The target was a polymerase beta nucleotidyltransferase domain-containing protein from Bacteria candidate phyla.

Target sequence: MNKKPTIKQKDIQAIVKKIAENYKPEKIYLFGSFAWGKPTYDSDVDLFIIKQTNKDRLSRDIEVQRIIKGILPVDSLVYTPNEVESRLGLGDFFIQDIINKGKIIYERTT

Starting nanobody binder, numbered sequentially along the chain: QVQLVESGGGLVQAGGSLRLSCAASGSISDFYDIGWYRQAPGKQRELVAAIYGGRNIKYADSVKGRFTLSRDNAKNTVYLQMNSLKPEDTAVYYCNVNSDEEYWGQGTQVTVSS

The predicted pose of the binder on its target:
Amino acid sequence: MNKKPTIKQKDIQAIVKKIAENYKPEKIYLFGSFAWGKPTYDSDVDLFIIKQTNKDRLSRDIEVQRIIKGILPVDSLVYTPNEVESRLGLGDFFIQDIINKGKIIYERTT
Amino acid sequence: QVQLVESGGGLVQAGGSLRLSCAASGSISDFYDIGWYRQAPGKQRELVAAIYGGRNIKYADSVKGRFTLSRDNAKNTVYLQMNSLKPEDTAVYYCNVNSDEEYWGQGTQVTVSS
């Protein structure tokens, strides 16, 4: 089994730039170990992507993963703004943590 | 249309184990958010464990290390394995599926005696 390369903030910024340019989301949060924890050799990059869209969750994930092309091990979650508000209304502590503790690494200006 | 049926609740002594099941009657995408909430008498419903986007599993701090969420896609069923149960885990447990629409089960009672 080969060792994974060390993931650096520059690598994360580069992949986020590709997503921003090609998918055009509203906002991207970095969360998990690379945002508020201690990443290890095996850590995946956790991205929470807010995108206004009518496409289903599978289609959103496929589109993002196609842009990444496996360059980094990214776990992405793609919600619409309304879906974020709905989960916050349910007291979803995971979504709360992302919004409150996550790093905004991209935000579209209008 | 998705209907959710929880099972596996019951009365158990502290330190014991139960496995909750949530069987779906309709198709559930691997990319839906699926999880378990619970509500004790007089308290607000709280998230216990969920799988987000088919991969990202999260647990409330109060259950981490004791509960395990898993999924059997062939059976359209989600499980919550509950070990080392405490009286504080006493609640009605609800299955939740969240996609473009939100679905809830009827709930299953879990009672943990000291």

All structures and binding outcomes described here were computed, and none was measured in an assay.

## Trial 1: p.Lys58Ile and p.Ser99Asp

The binder's Lys58, in CDR2, lay against target Phe94, while Ser99, in CDR3, grazed target Arg57 and Glu83. Versus the starting design, the doubly swapped variant was predicted to bind about equally well, and it was set aside. Ile58 reached both Phe93 and Phe94, Asp99 merely brushed Arg57, and the binder's Asn98 left target Arg87. These small changes may have cancelled out.

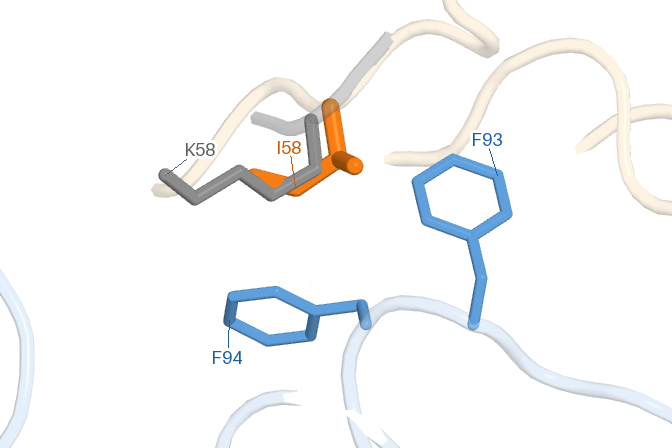
The p.Lys58Ile swap beside target Phe93 and Phe94, with the old side chain in gray, the new in orange and target residues in blue. Only one of the repeated predictions is pictured each time, with dashes for its possible hydrogen bonds; some don't hold up in repeat predictions, and the text doesn't count them.

## Trial 2: p.Asn98Leu

Asn98, in the binder's CDR3, rested against target Arg87. Predicted affinity after p.Asn98Leu turned out higher, and this variant became the running best. Leu98 packed against target Arg57, Tyr79 and Arg87, and its backbone formed a hydrogen bond with Arg57. A nonpolar side chain probably suited the surface formed by the tyrosine ring and the arginines' aliphatic stems.

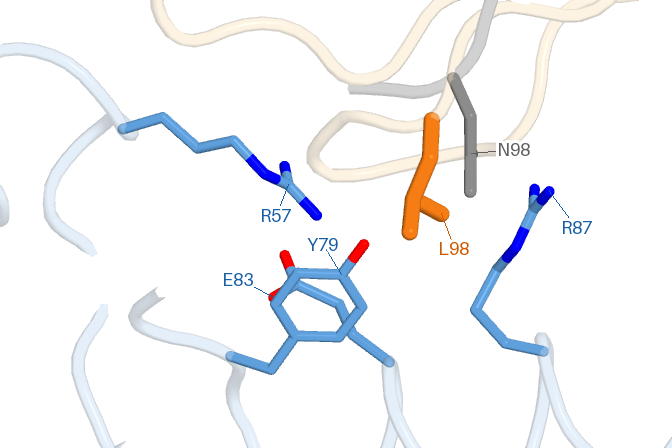
The p.Asn98Leu swap among target Arg57, Tyr79, Glu83 and Arg87.

## Trial 3: p.Tyr52Asn and p.Arg55Gly

In the binder's CDR2, Tyr52 lay against target Leu77, Asp92, Phe94 and Ile95 and hydrogen-bonded to Asp92, while Arg55 formed a salt bridge with target Asp75. With both swaps, the modelled interaction was greatly weakened, and the running best stood. No reliable binding pose emerged. Losing either the aromatic ring or the charge pair could have been responsible.

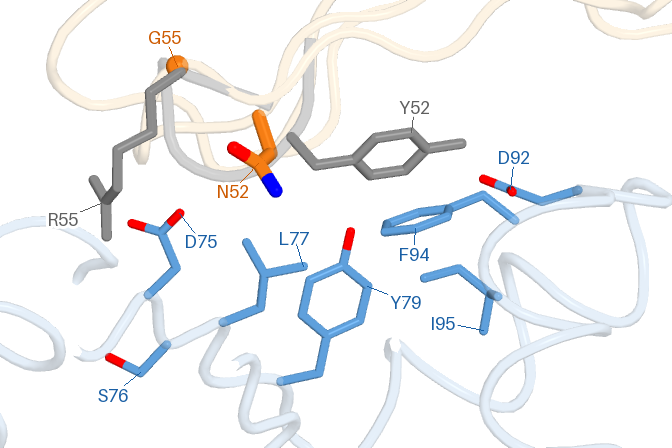
The p.Tyr52Asn and p.Arg55Gly swaps laid onto the earlier design's pose, near target Asp75, Leu77, Asp92 and Phe94.

## Trial 4: p.Ser99Thr

The binder's Ser99 made only glancing contact with target Arg57 and Glu83. The computed consequence of p.Ser99Thr for complex formation was a large loss, so the swap was dropped. Thr99 touched the same residues just as lightly, although the binder's Tyr37 lost its packing on target Leu90. These contacts hardly explained so large an effect; threonine's branched side chain may have strained the loop.

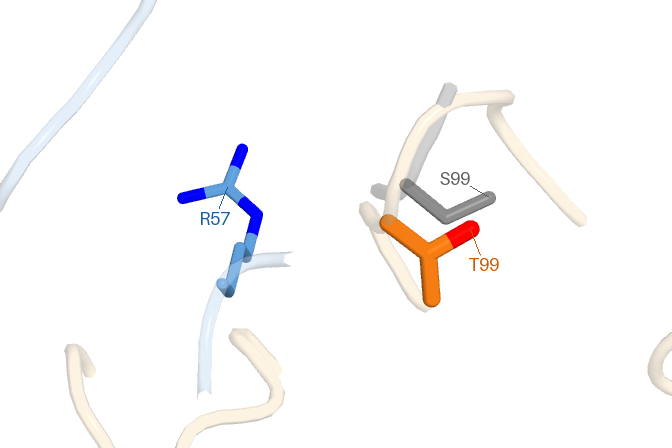
The p.Ser99Thr swap beside target Arg57.

## Trial 5: p.Glu102Asp

Glu102, in the binder's CDR3, hydrogen-bonded to target Ser86 and lay against Leu90. The sequence containing p.Glu102Asp was predicted to bind more loosely than the running best and was discarded. Asp102 made no lasting contact, and the binder also lost Tyr37's packing on Leu90 and Asn96's hydrogen bond to target Arg87. One methylene shorter, aspartate probably could not reach this target helix.

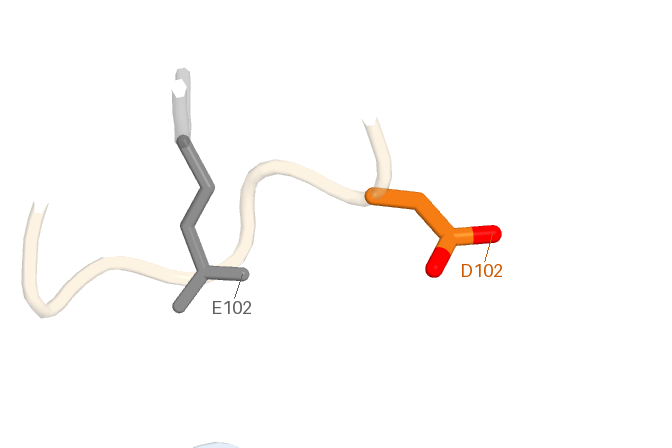
The p.Glu102Asp swap, with the old binder laid onto the new pose and no target residue close enough to draw.

## Trial 6: p.Asp100Ser

The binder's Asp100, also in CDR3, had no persistent contact with the target. With p.Asp100Ser, predicted affinity improved, giving a new running best. Ser100 settled against target Asp56. A small, neutral residue could plausibly approach this carboxylate where another aspartate would have been repelled.

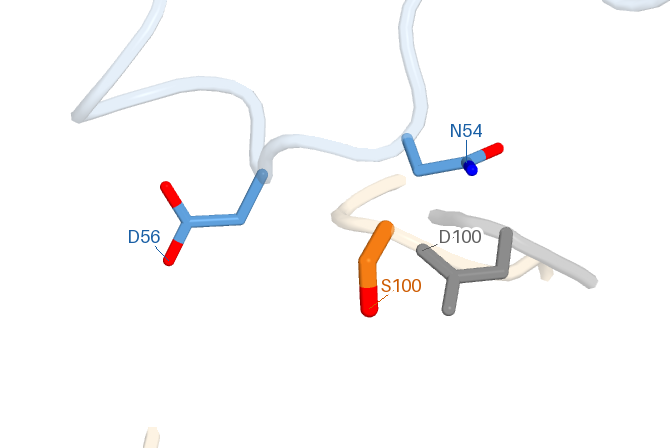
The p.Asp100Ser swap near target Asn54 and Asp56.

## Trial 7: p.Tyr52Leu and p.Ser99Asp

The binder's Tyr52 packed against target Leu77, Asp92 and Phe94 and hydrogen-bonded to Asp92, while Ser99 skimmed target Asp56, Arg57, Arg60 and Glu83. Versus the running best, this variant was predicted to be a far weaker binder, and neither swap was kept. It could not be placed on the target with confidence. Since Asp99 had been tolerated in trial 1, albeit in another background, suspicion fell mainly on the loss of tyrosine.

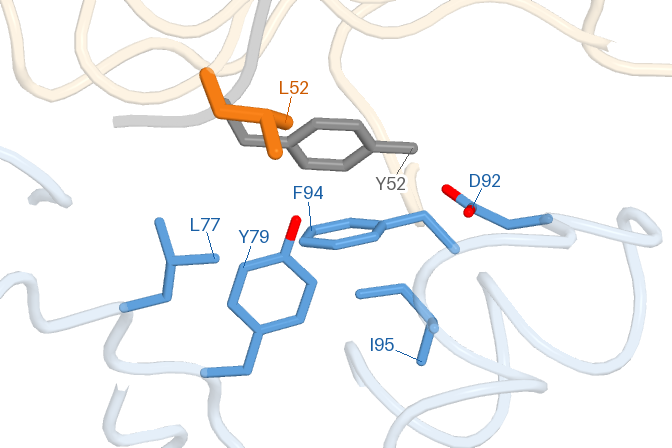
The p.Tyr52Leu swap laid onto the earlier design's pose, near target Leu77, Asp92 and Phe94.

## Trial 8: p.Tyr52Phe

This swap removed only the hydroxyl from the binder's Tyr52, the residue hydrogen-bonded to target Asp92 and packed against Leu77 and Phe94. Computed affinity turned out much lower, leaving the running best in place. The model found no dependable pose. The ring alone was apparently insufficient, which pointed to the hydroxyl's bond with Asp92 as an anchor.

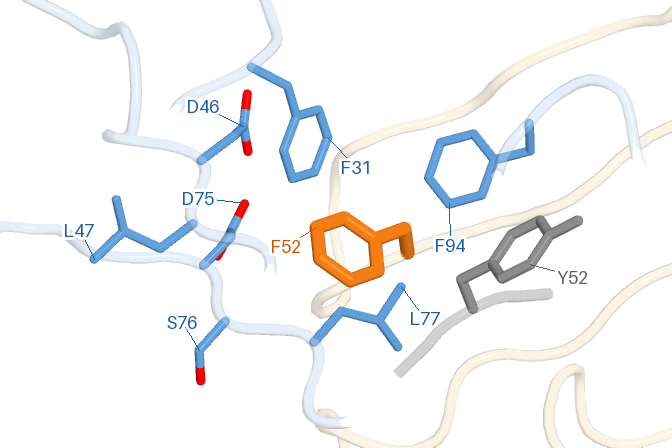
The p.Tyr52Phe swap with target residues including Asp46, Asp75, Leu77 and Phe94.

## Trial 9: p.Tyr52Asn and p.Lys58Trp

The binder's Tyr52 engaged target Leu77, Asp92 and Phe94, and Lys58 lay across target Phe93 and Phe94. In this variant the predicted interaction was severely weakened, and both swaps were rejected. The binding geometry was uncertain. Asparagine can donate hydrogen bonds but was probably too short to stand in for tyrosine; tryptophan's own effect could not be separated.

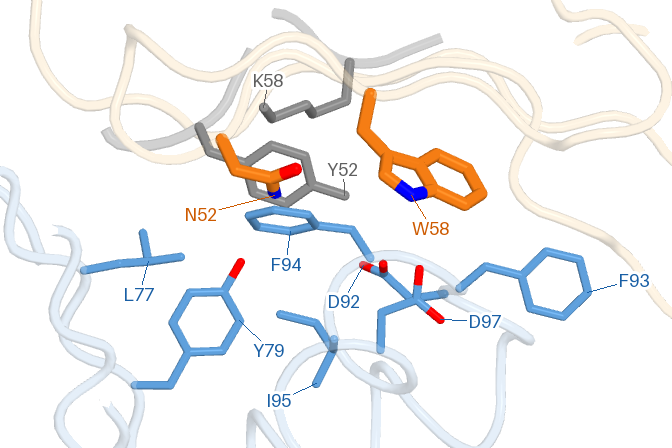
The p.Tyr52Asn and p.Lys58Trp swaps near target Leu77, Asp92, Phe93 and Phe94.

## Trial 10: p.Tyr52Met

Here a flexible methionine replaced the binder's Tyr52, which had contacted target Leu77, Asp92 and Phe94. Modelled complex formation suffered a large loss, and the running best was retained. No trustworthy pose was obtained. Methionine offered nonpolar bulk but, like phenylalanine, no side-chain donor for Asp92, a likely reason for the loss.

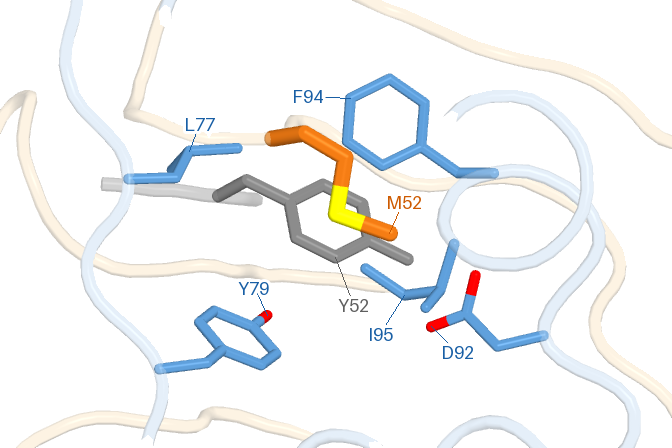
The p.Tyr52Met swap near target Leu77, Tyr79, Asp92, Phe94 and Ile95.

## Trial 11: p.Tyr59Gln

Tyr59, in the binder's CDR2, only brushed target Phe93. The sequence with p.Tyr59Gln was expected to bind less tightly and was not carried forward. Gln59 remained just as peripheral, and the binder's Arg55 even gained a hydrogen bond to the backbone of target Ser76. The contacts did not account for the decline; the tyrosine may have supported the binder's own structure.

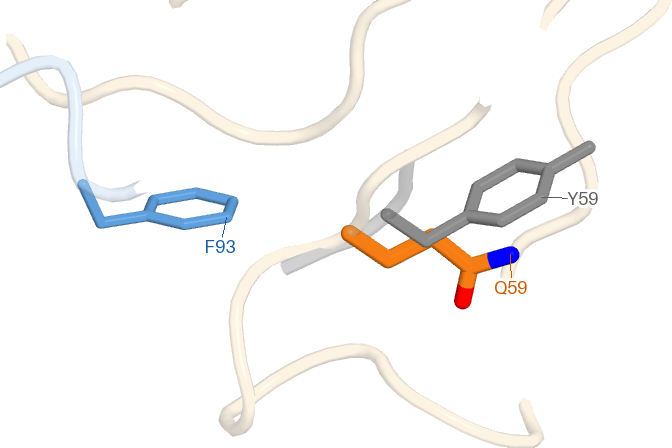
The p.Tyr59Gln swap beside target Phe93.

## Trial 12: p.Tyr52Met and p.Ser99Asn

These swaps replaced the binder's Tyr52, with its hold on target Leu77, Asp92 and Phe94, and Ser99, at the fringe of target Asp56, Arg57, Arg60 and Glu83. Predicted affinity was heavily compromised, so the running best stayed. No convincing complex was modelled. Met52 alone had already caused such a loss, leaving little to infer about Asn99 except that it offered no rescue.

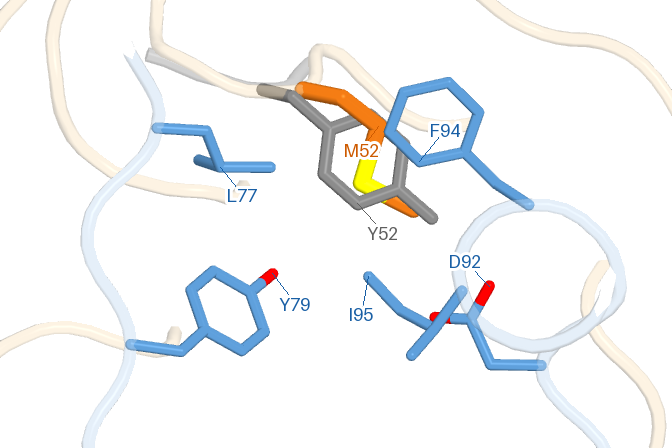
The p.Tyr52Met swap of the paired variant, near target Leu77, Asp92 and Phe94.

## Trial 13: p.Ile34Gly and p.Glu101Arg

Neither Ile34, in the binder's CDR1, nor Glu101, in CDR3, made sustained contact with the target. Versus the running best, the variant was predicted to be the stronger binder, and both swaps were adopted.

The new residues also stayed clear of the target, but other contacts shifted. The binder's Asp33 and Leu98 gained packing on target Arg57 while losing it on Tyr79 and Arg87, respectively. Binder Tyr52 regained target Ile95, and Lys58 left Phe93. The benefit was presumably indirect, through loop shape or overall charge, and could not be assigned to either swap.

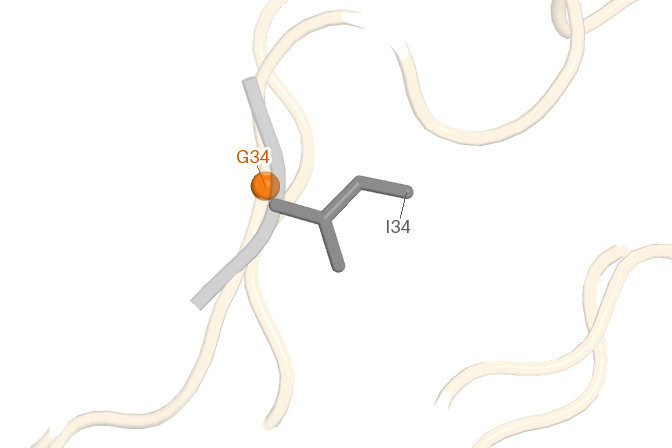
The p.Ile34Gly swap, with no target residue near enough to draw.

## Trial 14: p.Asp33Leu and p.Gly53Leu

The binder's Asp33, in CDR1, packed against target Arg57, formed a salt bridge with it and hydrogen-bonded to Tyr79. Gly53, in CDR2, lightly touched target Arg57 and Leu77. Predicted affinity after the two swaps was far lower, and they were abandoned. No credible pose remained. Leucine could not reproduce Asp33's polar bonds, and added bulk at position 53 may have crowded the interface; either might have sufficed.

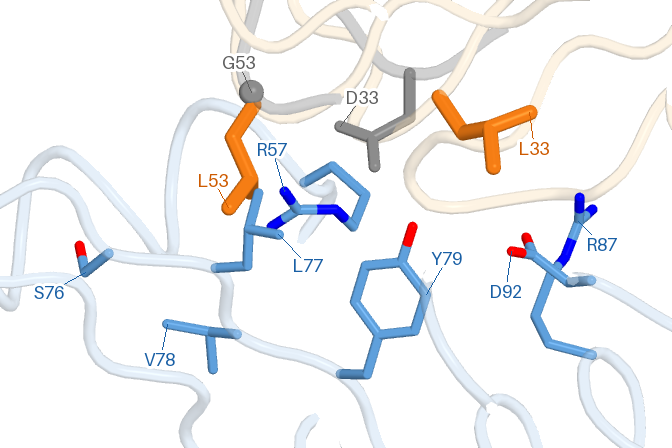
The p.Asp33Leu and p.Gly53Leu swaps laid onto the earlier design's pose, near target Arg57, Leu77 and Tyr79.

## Trial 15: p.Lys58Tyr and p.Ser100Lys

The binder's Lys58 rested on target Phe94, and Ser100 on target Asp56. With these swaps the computed interaction was much weakened, and the running best held.

Tyr58 covered both Phe93 and Phe94, and Lys100 touched Asp56 without forming a salt bridge. Elsewhere, the binder's Tyr52 left target Ile95, Ala60 left Phe93, and Ser99 lost a backbone hydrogen bond to target Arg60. One or both of the larger side chains may have nudged the binder out of position.

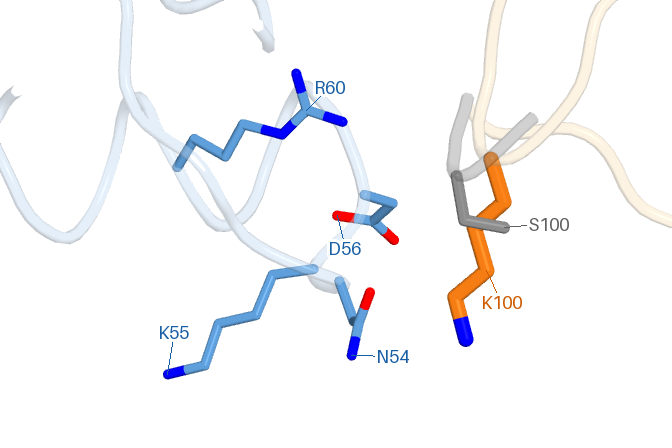
The p.Ser100Lys swap near target Asn54, Lys55, Asp56 and Arg60.

## Trial 16: p.Asn56Arg and p.Leu98Trp

Asn56, in the binder's CDR2, grazed target Phe94, while Leu98 packed against target Arg57, Tyr79 and Glu83. Together the swaps brought a predicted gain in complex formation, and the variant became the running best.

Arg56 formed salt bridges with target Asp46 and Asp75 and lay against target Phe31 and Phe94. Trp98 packed against Tyr79 and Arg87, hydrogen-bonded to Tyr79 and made a backbone hydrogen bond to Arg57. The binder's Arg55 gained a salt bridge to target Asp61 and a hydrogen bond to the Ser76 backbone, and Tyr37 bonded to the Leu90 backbone. These additions apparently outweighed the loss of Ser99's bond to target Arg60 and Ser100's contact with Asp56. Arginine's reach to an acidic patch and tryptophan's broad, hydrogen-bonding ring were both plausible contributors, but neither was tested alone.

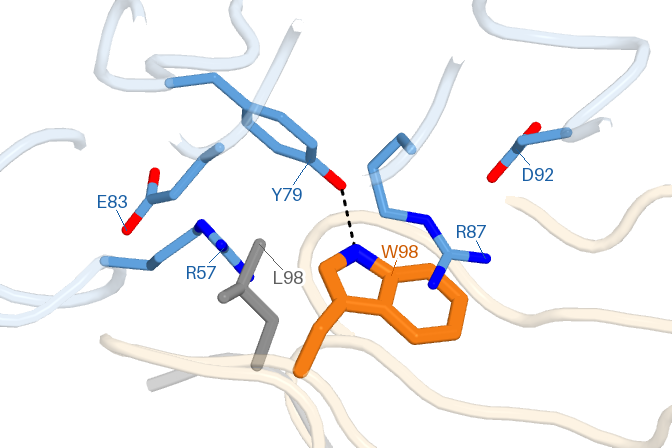
The p.Leu98Trp swap among target Arg57, Tyr79, Glu83, Arg87 and Asp92.

## The final design and the target's preferences

The best design overall carried p.Ile34Gly, p.Asn56Arg, p.Asn98Trp, p.Asp100Ser and p.Glu101Arg relative to the start. It was predicted to bind far better, through a confidently modelled interface.

Final sequence: QVQLVESGGGLVQAGGSLRLSCAASGSISDFYDGGWYRQAPGKQRELVAAIYGGRRIKYADSVKGRFTLSRDNAKNTVYLQMNSLKPEDTAVYYCNVWSSREYWGQGTQVTVSS

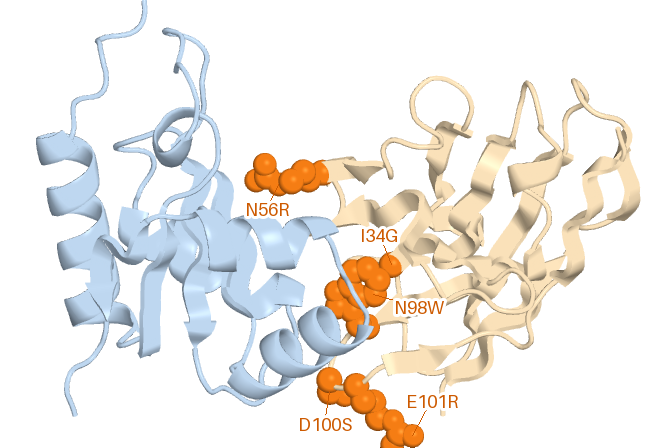
The whole final complex, with the target in pale blue, the binder in pale orange and side chains differing from the start as orange spheres.

Above all, the predictions favored tyrosine at binder position 52, packed against target Leu77, Phe94 and Ile95 and hydrogen-bonded to Asp92. Around target Arg57, Tyr79 and Arg87, they favored a large hydrophobic residue at binder position 98, alongside the carboxylate of Asp33. The target's Asp46, Asp61 and Asp75 were met by arginines at binder positions 55 and 56, although the evidence for positions 33, 55 and 56 came from paired swaps.

In CDR3, the predictions preferred serine at position 100 and the longer acid, glutamate, at 102, which finally formed a salt bridge with target Arg87. Unchanged binder residues completed the interface: Tyr32 against target Arg57, Leu58 and Asp61; Tyr37 and Asn96 bonded to Arg87; Tyr37 and Trp104 against Leu90; and Leu47 and Lys58 against Phe93.

The predictions argued against every tested replacement of the binder's Tyr52, and against threonine at 99, aspartate at 102 and glutamine at 59. They also disfavored the combinations of leucines at 33 and 53 and of tyrosine at 58 with lysine at 100.